Q: The target is a bacterial RNA-binding S4 domain-containing protein.

Target sequence: MSQINLVEITTEYIELNKFLKFENLVESGGHAKLVIADGQVRLNGKVVVQTRRKVRDGDIVTLAGEQYQIVVVEK

Starting minibinder: SNDELFEILKEIVEKFAKKYGVKAADEIIKEIEKYRGDARMMVAVAIVEMQEKVDPEYPPGVDAMFETLAMSGGNISEEDVKEILDYLQ

This is the structural model for those sequences.
């Protein structure tokens, strides 16, 4: 039923605020920080407020009812 | 009220700055004050500004304080205020 969006990255991790911007989930880097600090983002089911939280292979980010799984593709 | 929230956030920032050796408490408070009309925004800005002063050496115990502030949605309880201020003691 629910779909998960696979997001491929070529680095070991991506900072959460940059991930939201890269996926066009926010309008700017400043907006990303506020959305995270406001408690709107979950990482692996738990609310995360650290705006520069490192998100790695297999992590699942949830925002606005959508799930995004990080996949590292070139180690 | 928004005035009460601002005074709570000011105290939190001042104690945070003292605990972690942050010299820019007044600058953080000035930034928060720009959003006095919006309680959720004041809290979110406070969290962002405080986090930036401790990055990249993000203290391991501070997440709980930030989570408590964020989950309040700008309507922080007296119990949560006591918890935060005791932590920052």
């Amino acid at each position: 039923m629910s779909q998960i969006n696979l997001v491929e990255i070529t680095t070991e991790y991506i900072e959460l605020n940059k991930f939201l911007k890269f996926e066009n989930l926010v309008e700017s880097g400043g907006h990303a920080k506020l959305v995270i600090a406001d408690g709107q983002v979950r990482l692996n089911g738990k609310v995360v407020v650290q705006t520069r939280r490192k998100v790695r292979d297999g992590d699942i980010v949830t925002l606005a009812g959508e799930q995004y799984q990080i996949v590292v593709v070139e180690k | 009220s928004n005035d009460e929230l601002f005074e709570i956030l000011k105290e939190i920032v001042e104690k945070f700055a003292k605990k972690y050796g942050v010299k820019a408490a007044d600058e953080i408070i000035k930034e928060i004050e720009k959003y006095r009309g919006d309680a959720r925004m004041m809290v979110a800005v406070a969290i962002v500004e405080m986090q930036e002063k401790v990055d990249p050496e993000y203290p391991p115990g501070v997440d709980a304080m930030f989570e408590t502030l964020a989950m309040s949605g700008g309507n922080i309880s007296e119990e949560d205020v006591k918890e935060i201020l005791d932590y920052l003691q």

A: All structures and effects on binding here are computed estimates, untested by experiment.

Q: Binder D63, in helix 4, grazes target Q50. Is D63V predicted to compromise binding relative to the start?

A: Yes, severely. No reliable bound arrangement emerges, so the start remains the running best. Aspartate's polarity may matter here, and branched valine suits helices poorly.

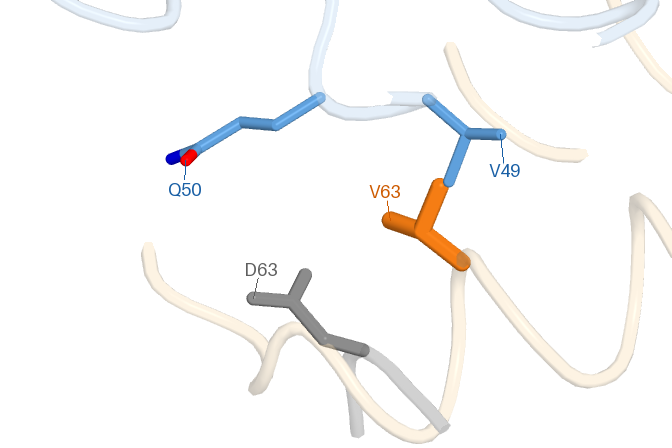
D63V overlaid on the earlier pose near target V49 and Q50, with the old side chain gray, the new one orange and target residues blue. These views use one predicted model apiece and draw its polar contacts as dashes; the text counts only contacts that most of the models share.

Q: Binder P56, in a loop, has no lasting target contact. Does P56H impair binding?

A: No, it improves predicted binding and joins the running best. Histidine makes no steady contact either. Binder D63 settles against target Q50, while binder M41 and Y58 lose their packing on target L34 and Q50, and binder D55 loses its salt bridge to target R52. Removing proline may let the loop adjust, but these contacts don't explain the gain.

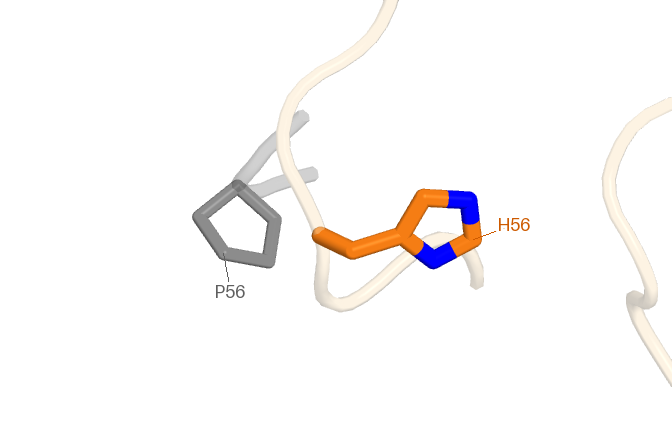
P56H, with no target residue close enough to draw.

Q: Binder E67, in helix 4, brushes target V49. Is E67R enhancing, neutral or detrimental for affinity?

A: Enhancing, in the model, and it is kept alongside P56H. Arginine packs against target V49, probably because its longer stem reaches the valine. Binder M41 and Y58 regain their packing, while binder D63 eases off target Q50.

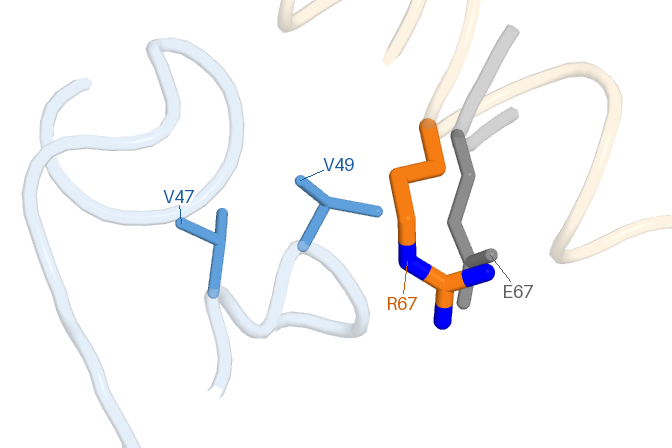
E67R with target V47 and V49.

Q: Binder E57, in the loop, makes no steady contact with the target. Any binding penalty from E57S?

A: Yes, a large predicted penalty, with no dependable placement on the target. Contacts don't account for it; glutamate may support the loop's shape.

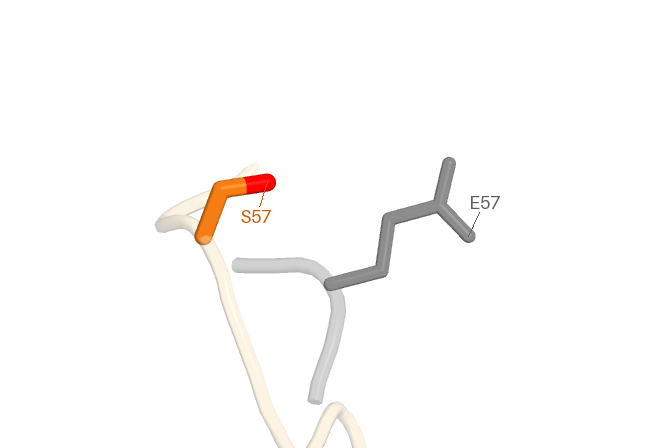
E57S, with no target residue within drawing range.

Q: In the running best, the loop's D55 rests against target R52 and again forms a salt bridge with it. Is D55Q predicted to be an improvement?

A: No, a long step backward, leaving the complex uncertain. Glutamine can hydrogen-bond but lacks the negative charge that presumably holds the arginine.

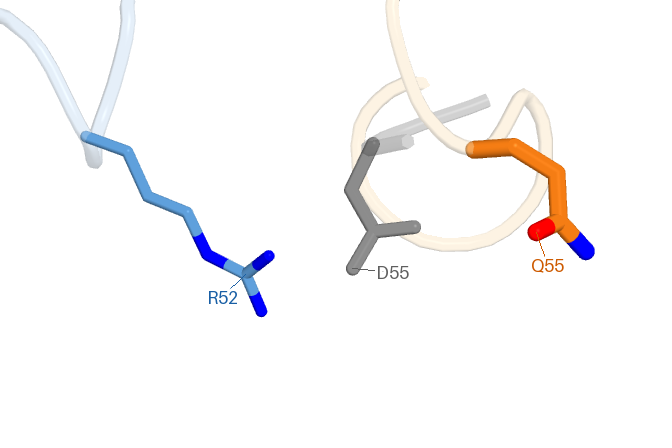
D55Q overlaid on the earlier pose, with target R52.

Q: Binder F66, in helix 4, only skims target V49. Does F66Q compromise binding relative to the running best?

A: Yes, heavily, by prediction, and no convincing complex forms. Such light contact suggests the ring matters for hydrophobic packing within the binder, which polar glutamine would replace poorly.

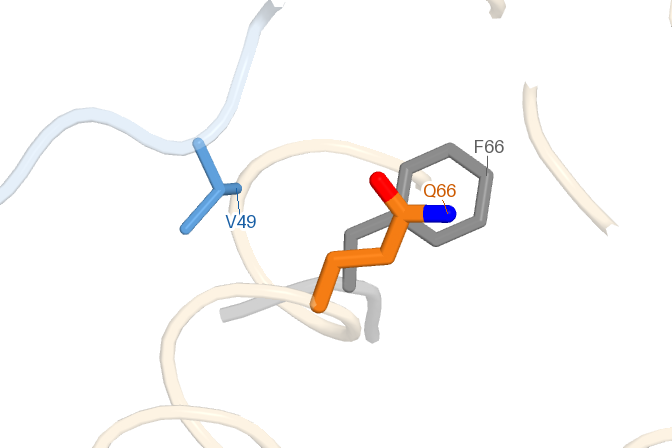
F66Q with target V49.

Q: The binder's loop residue Y58 lies against target Q50. Does Y58Q impair binding?

A: Yes, predicted binding is badly impaired, and the binder finds no settled position. Tyrosine probably offers the target glutamine a broad, flat surface that a flexible side chain cannot.

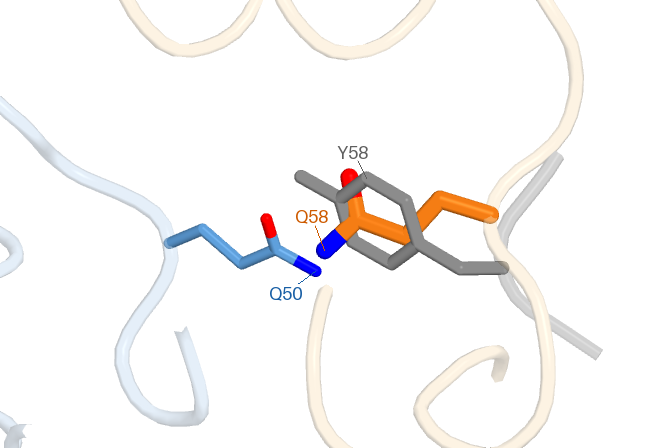
Y58Q overlaid on the earlier pose, with target Q50.

Q: Binder A44, in helix 3, nestles against target A37 and D38. How would you classify A44D?

A: Strongly detrimental in the prediction, with no trustworthy docking. Aspartate likely crowds a tight spot and puts negative charge beside that of target D38.

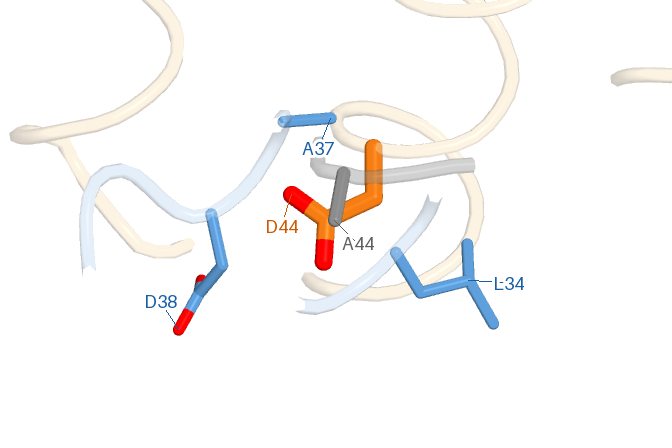
A44D with target L34, A37 and D38.

Q: Binder A70, in helix 4, lightly touches target A37, D38, G39 and V49. Any penalty from A70P?

A: Yes, a heavy computed penalty, and the binding geometry becomes unclear. Proline lacks the backbone hydrogen a helix needs, so it may distort this stretch facing the target.

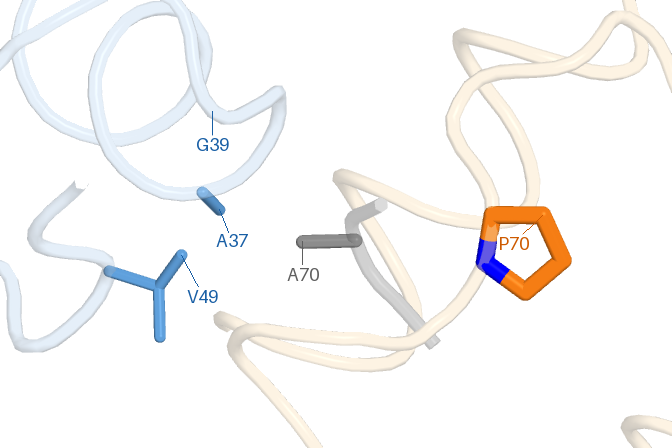
A70P overlaid on the earlier pose, with target A37, G39 and V49.

Q: Binder I47, in helix 3, presses on target A37. Is I47L predicted to improve on the running best?

A: No, it falls far behind, without a credible bound structure. Leucine is equally large and similarly hydrophobic but branches farther out, so shape seems to matter here.

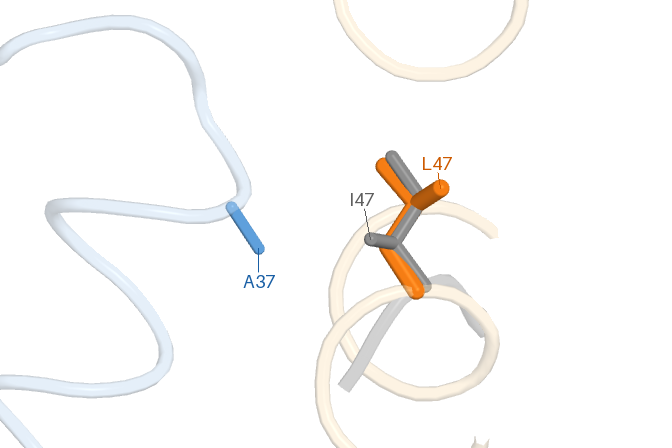
I47L with target A37.

Q: Back to binder D63, which just reaches target Q50. Does D63S compromise binding?

A: Yes, it is predicted to, though the complex holds together. Serine still grazes target Q50, and binder R67 gains a hydrogen bond to the backbone of target V47. The contacts don't explain the decline, but with valine also losing, the carboxylate looks useful.

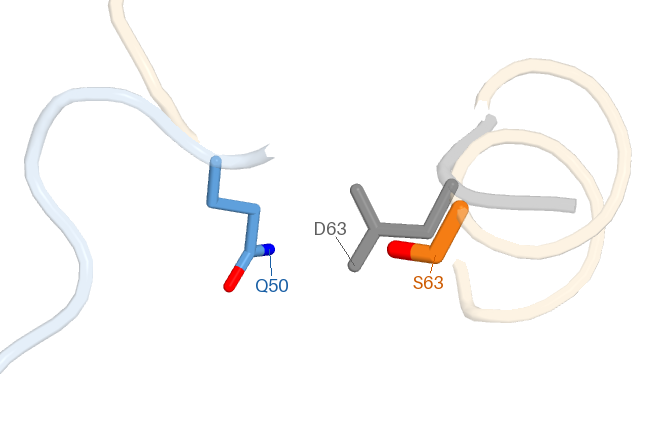
D63S with target Q50.

Q: Binder E52, in helix 3, packs against target K33 and forms a salt bridge with it. Does E52D impair binding?

A: No, predicted binding stays about level, and the running best keeps glutamate. The shorter aspartate loses the packing but retains the salt bridge, suggesting that charge counts for more than length.

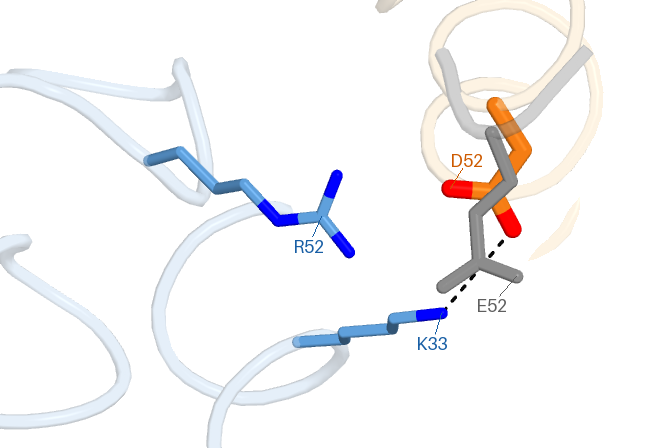
E52D with target K33 and R52.

Q: Take binder F66 again, at the fringe of target V49. Is F66R enhancing, neutral or detrimental?

A: Very detrimental, as modelled, with no secure fit. Arginine and glutamine both lose, consistent with a position that needs hydrophobic bulk.

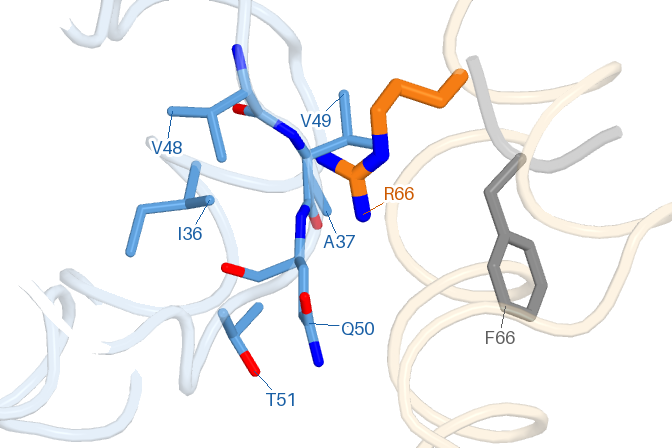
F66R overlaid on the earlier pose, with target I36, A37 and V48 through T51.

Q: Binder D55 pairs with target R52. Any penalty from D55R?

A: Yes, a steep one is predicted, and the bound position is unresolved. The two arginines would be expected to repel. Since neutral glutamine also loses badly, the missing negative charge may be explanation enough.

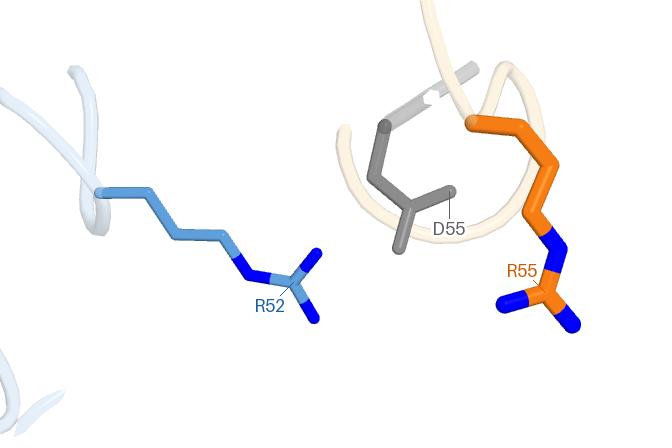
D55R overlaid on the earlier pose, with target R52.

Q: Binder Q51, in helix 3, hydrogen-bonds to the backbone of target V49 and T51, and to the T51 side chain. Is Q51S a predicted improvement?

A: No, a major setback, yielding no reliable complex. Serine is probably too short, and has too few bonding groups, to span those partners.

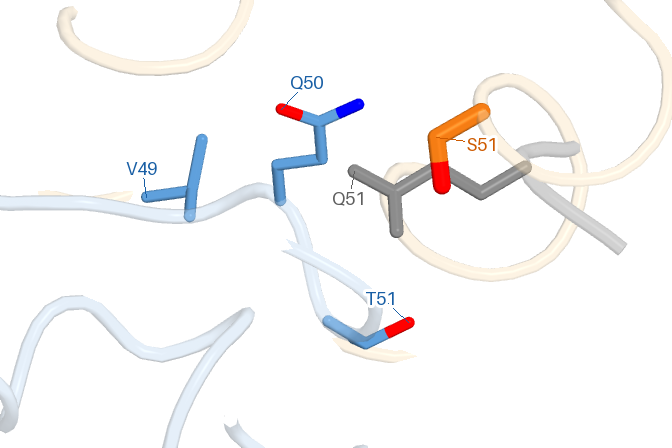
Q51S with target V49, Q50 and T51.

Q: Binder R67 leans on target V49. Does R67S compromise binding relative to the running best?

A: Probably, though this prediction is less certain, and arginine stays. Serine only brushes the valine, and packing on target Q50 passes from binder Y58 to D63. As with the original glutamate, shorter reach may be the weakness.

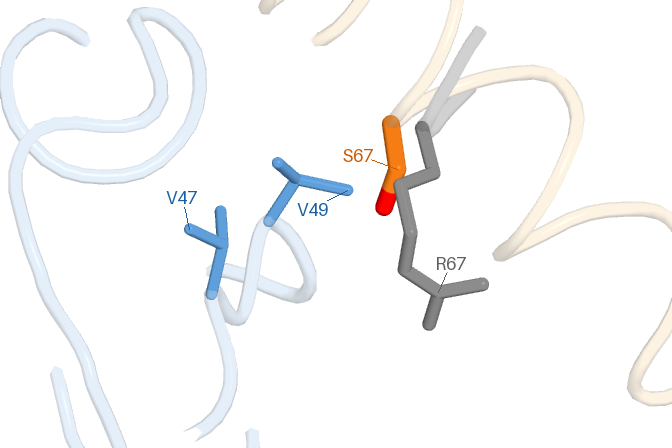
R67S with target V47 and V49.

Q: Binder A24, in an earlier loop, has no regular contact with the target. Does A24S impair binding?

A: No, it greatly improves predicted binding and enters the running best. Serine makes no steady contact itself. Binder H56 now hydrogen-bonds to and packs on target R52, and binder D63 packs on target Q50, while binder Q51 loses its bond to the target T51 backbone. The effect looks indirect, perhaps a small shift in the fold.

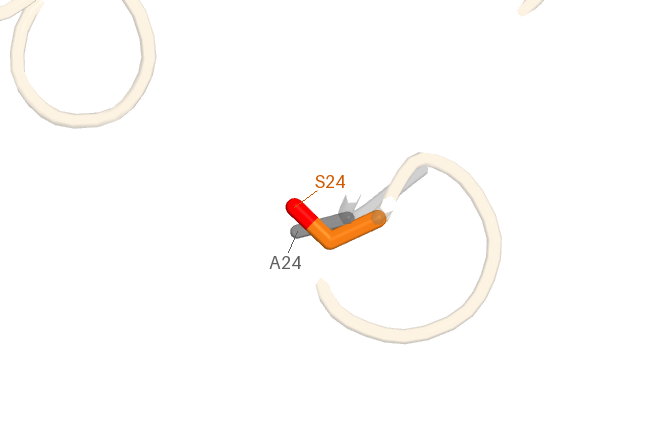
A24S, with no target residue near enough to show.

Q: Binder H56 now hydrogen-bonds to target T51 and R52 and lies against the latter. How would you classify H56Y?

A: Sharply detrimental to predicted affinity, so histidine stays. Tyrosine still packs on target R52, but trades both hydrogen bonds for a backbone-mediated one with target Q50. Binder Q51 regains its bond to the target T51 backbone, and binder D63 loses its packing. The larger ring probably cannot reproduce histidine's bonding geometry.

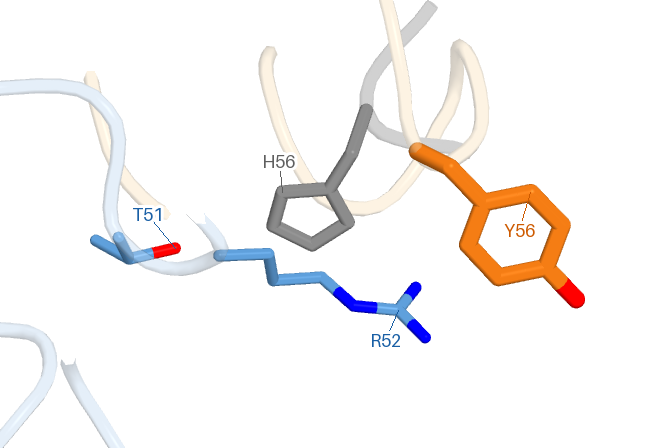
H56Y with target T51 and R52.

Q: Which design comes out best overall?

A: The one carrying A24S + P56H + E67R, predicted to bind far better than the start, with a confidently modelled interface.

Final sequence: SNDELFEILKEIVEKFAKKYGVKSADEIIKEIEKYRGDARMMVAVAIVEMQEKVDHEYPPGVDAMFRTLAMSGGNISEEDVKEILDYLQ

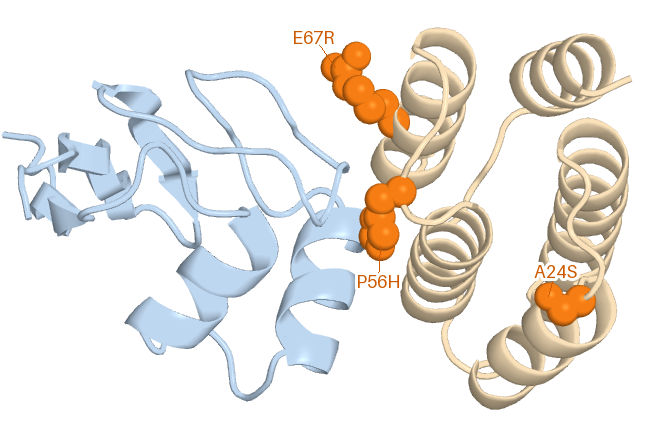
The final complex, with the target pale blue, the binder pale orange and side chains that differ from the start as orange spheres.

Q: What does this target want from a binder?

A: The predictions favor a snug nonpolar patch against the target's helix, with small A44 and isoleucine at binder position 47 on target A37. Binder M41 and V48 also cover target L34, and binder R40 pairs with target D38, though none of those three is varied.

They favor acids opposite the target's basic residues: binder D55 for target R52, and either glutamate or aspartate at binder position 52 for target K33. Along the target's V49 to R52 loop, they favor hydrogen bonds from binder Q51 and H56, packing from Y58 and D63, and the long R67, despite its nearness to the positive target K46.

Binder S24, E57 and F66 appear to help with little or no direct contact. The changes to avoid, on these predictions, are charge at binder position 44, proline at 70, polar replacements for the rings at 58 and 66, a shortened Q51, tyrosine at 56, and loss of the acids at 55, 57 and 63.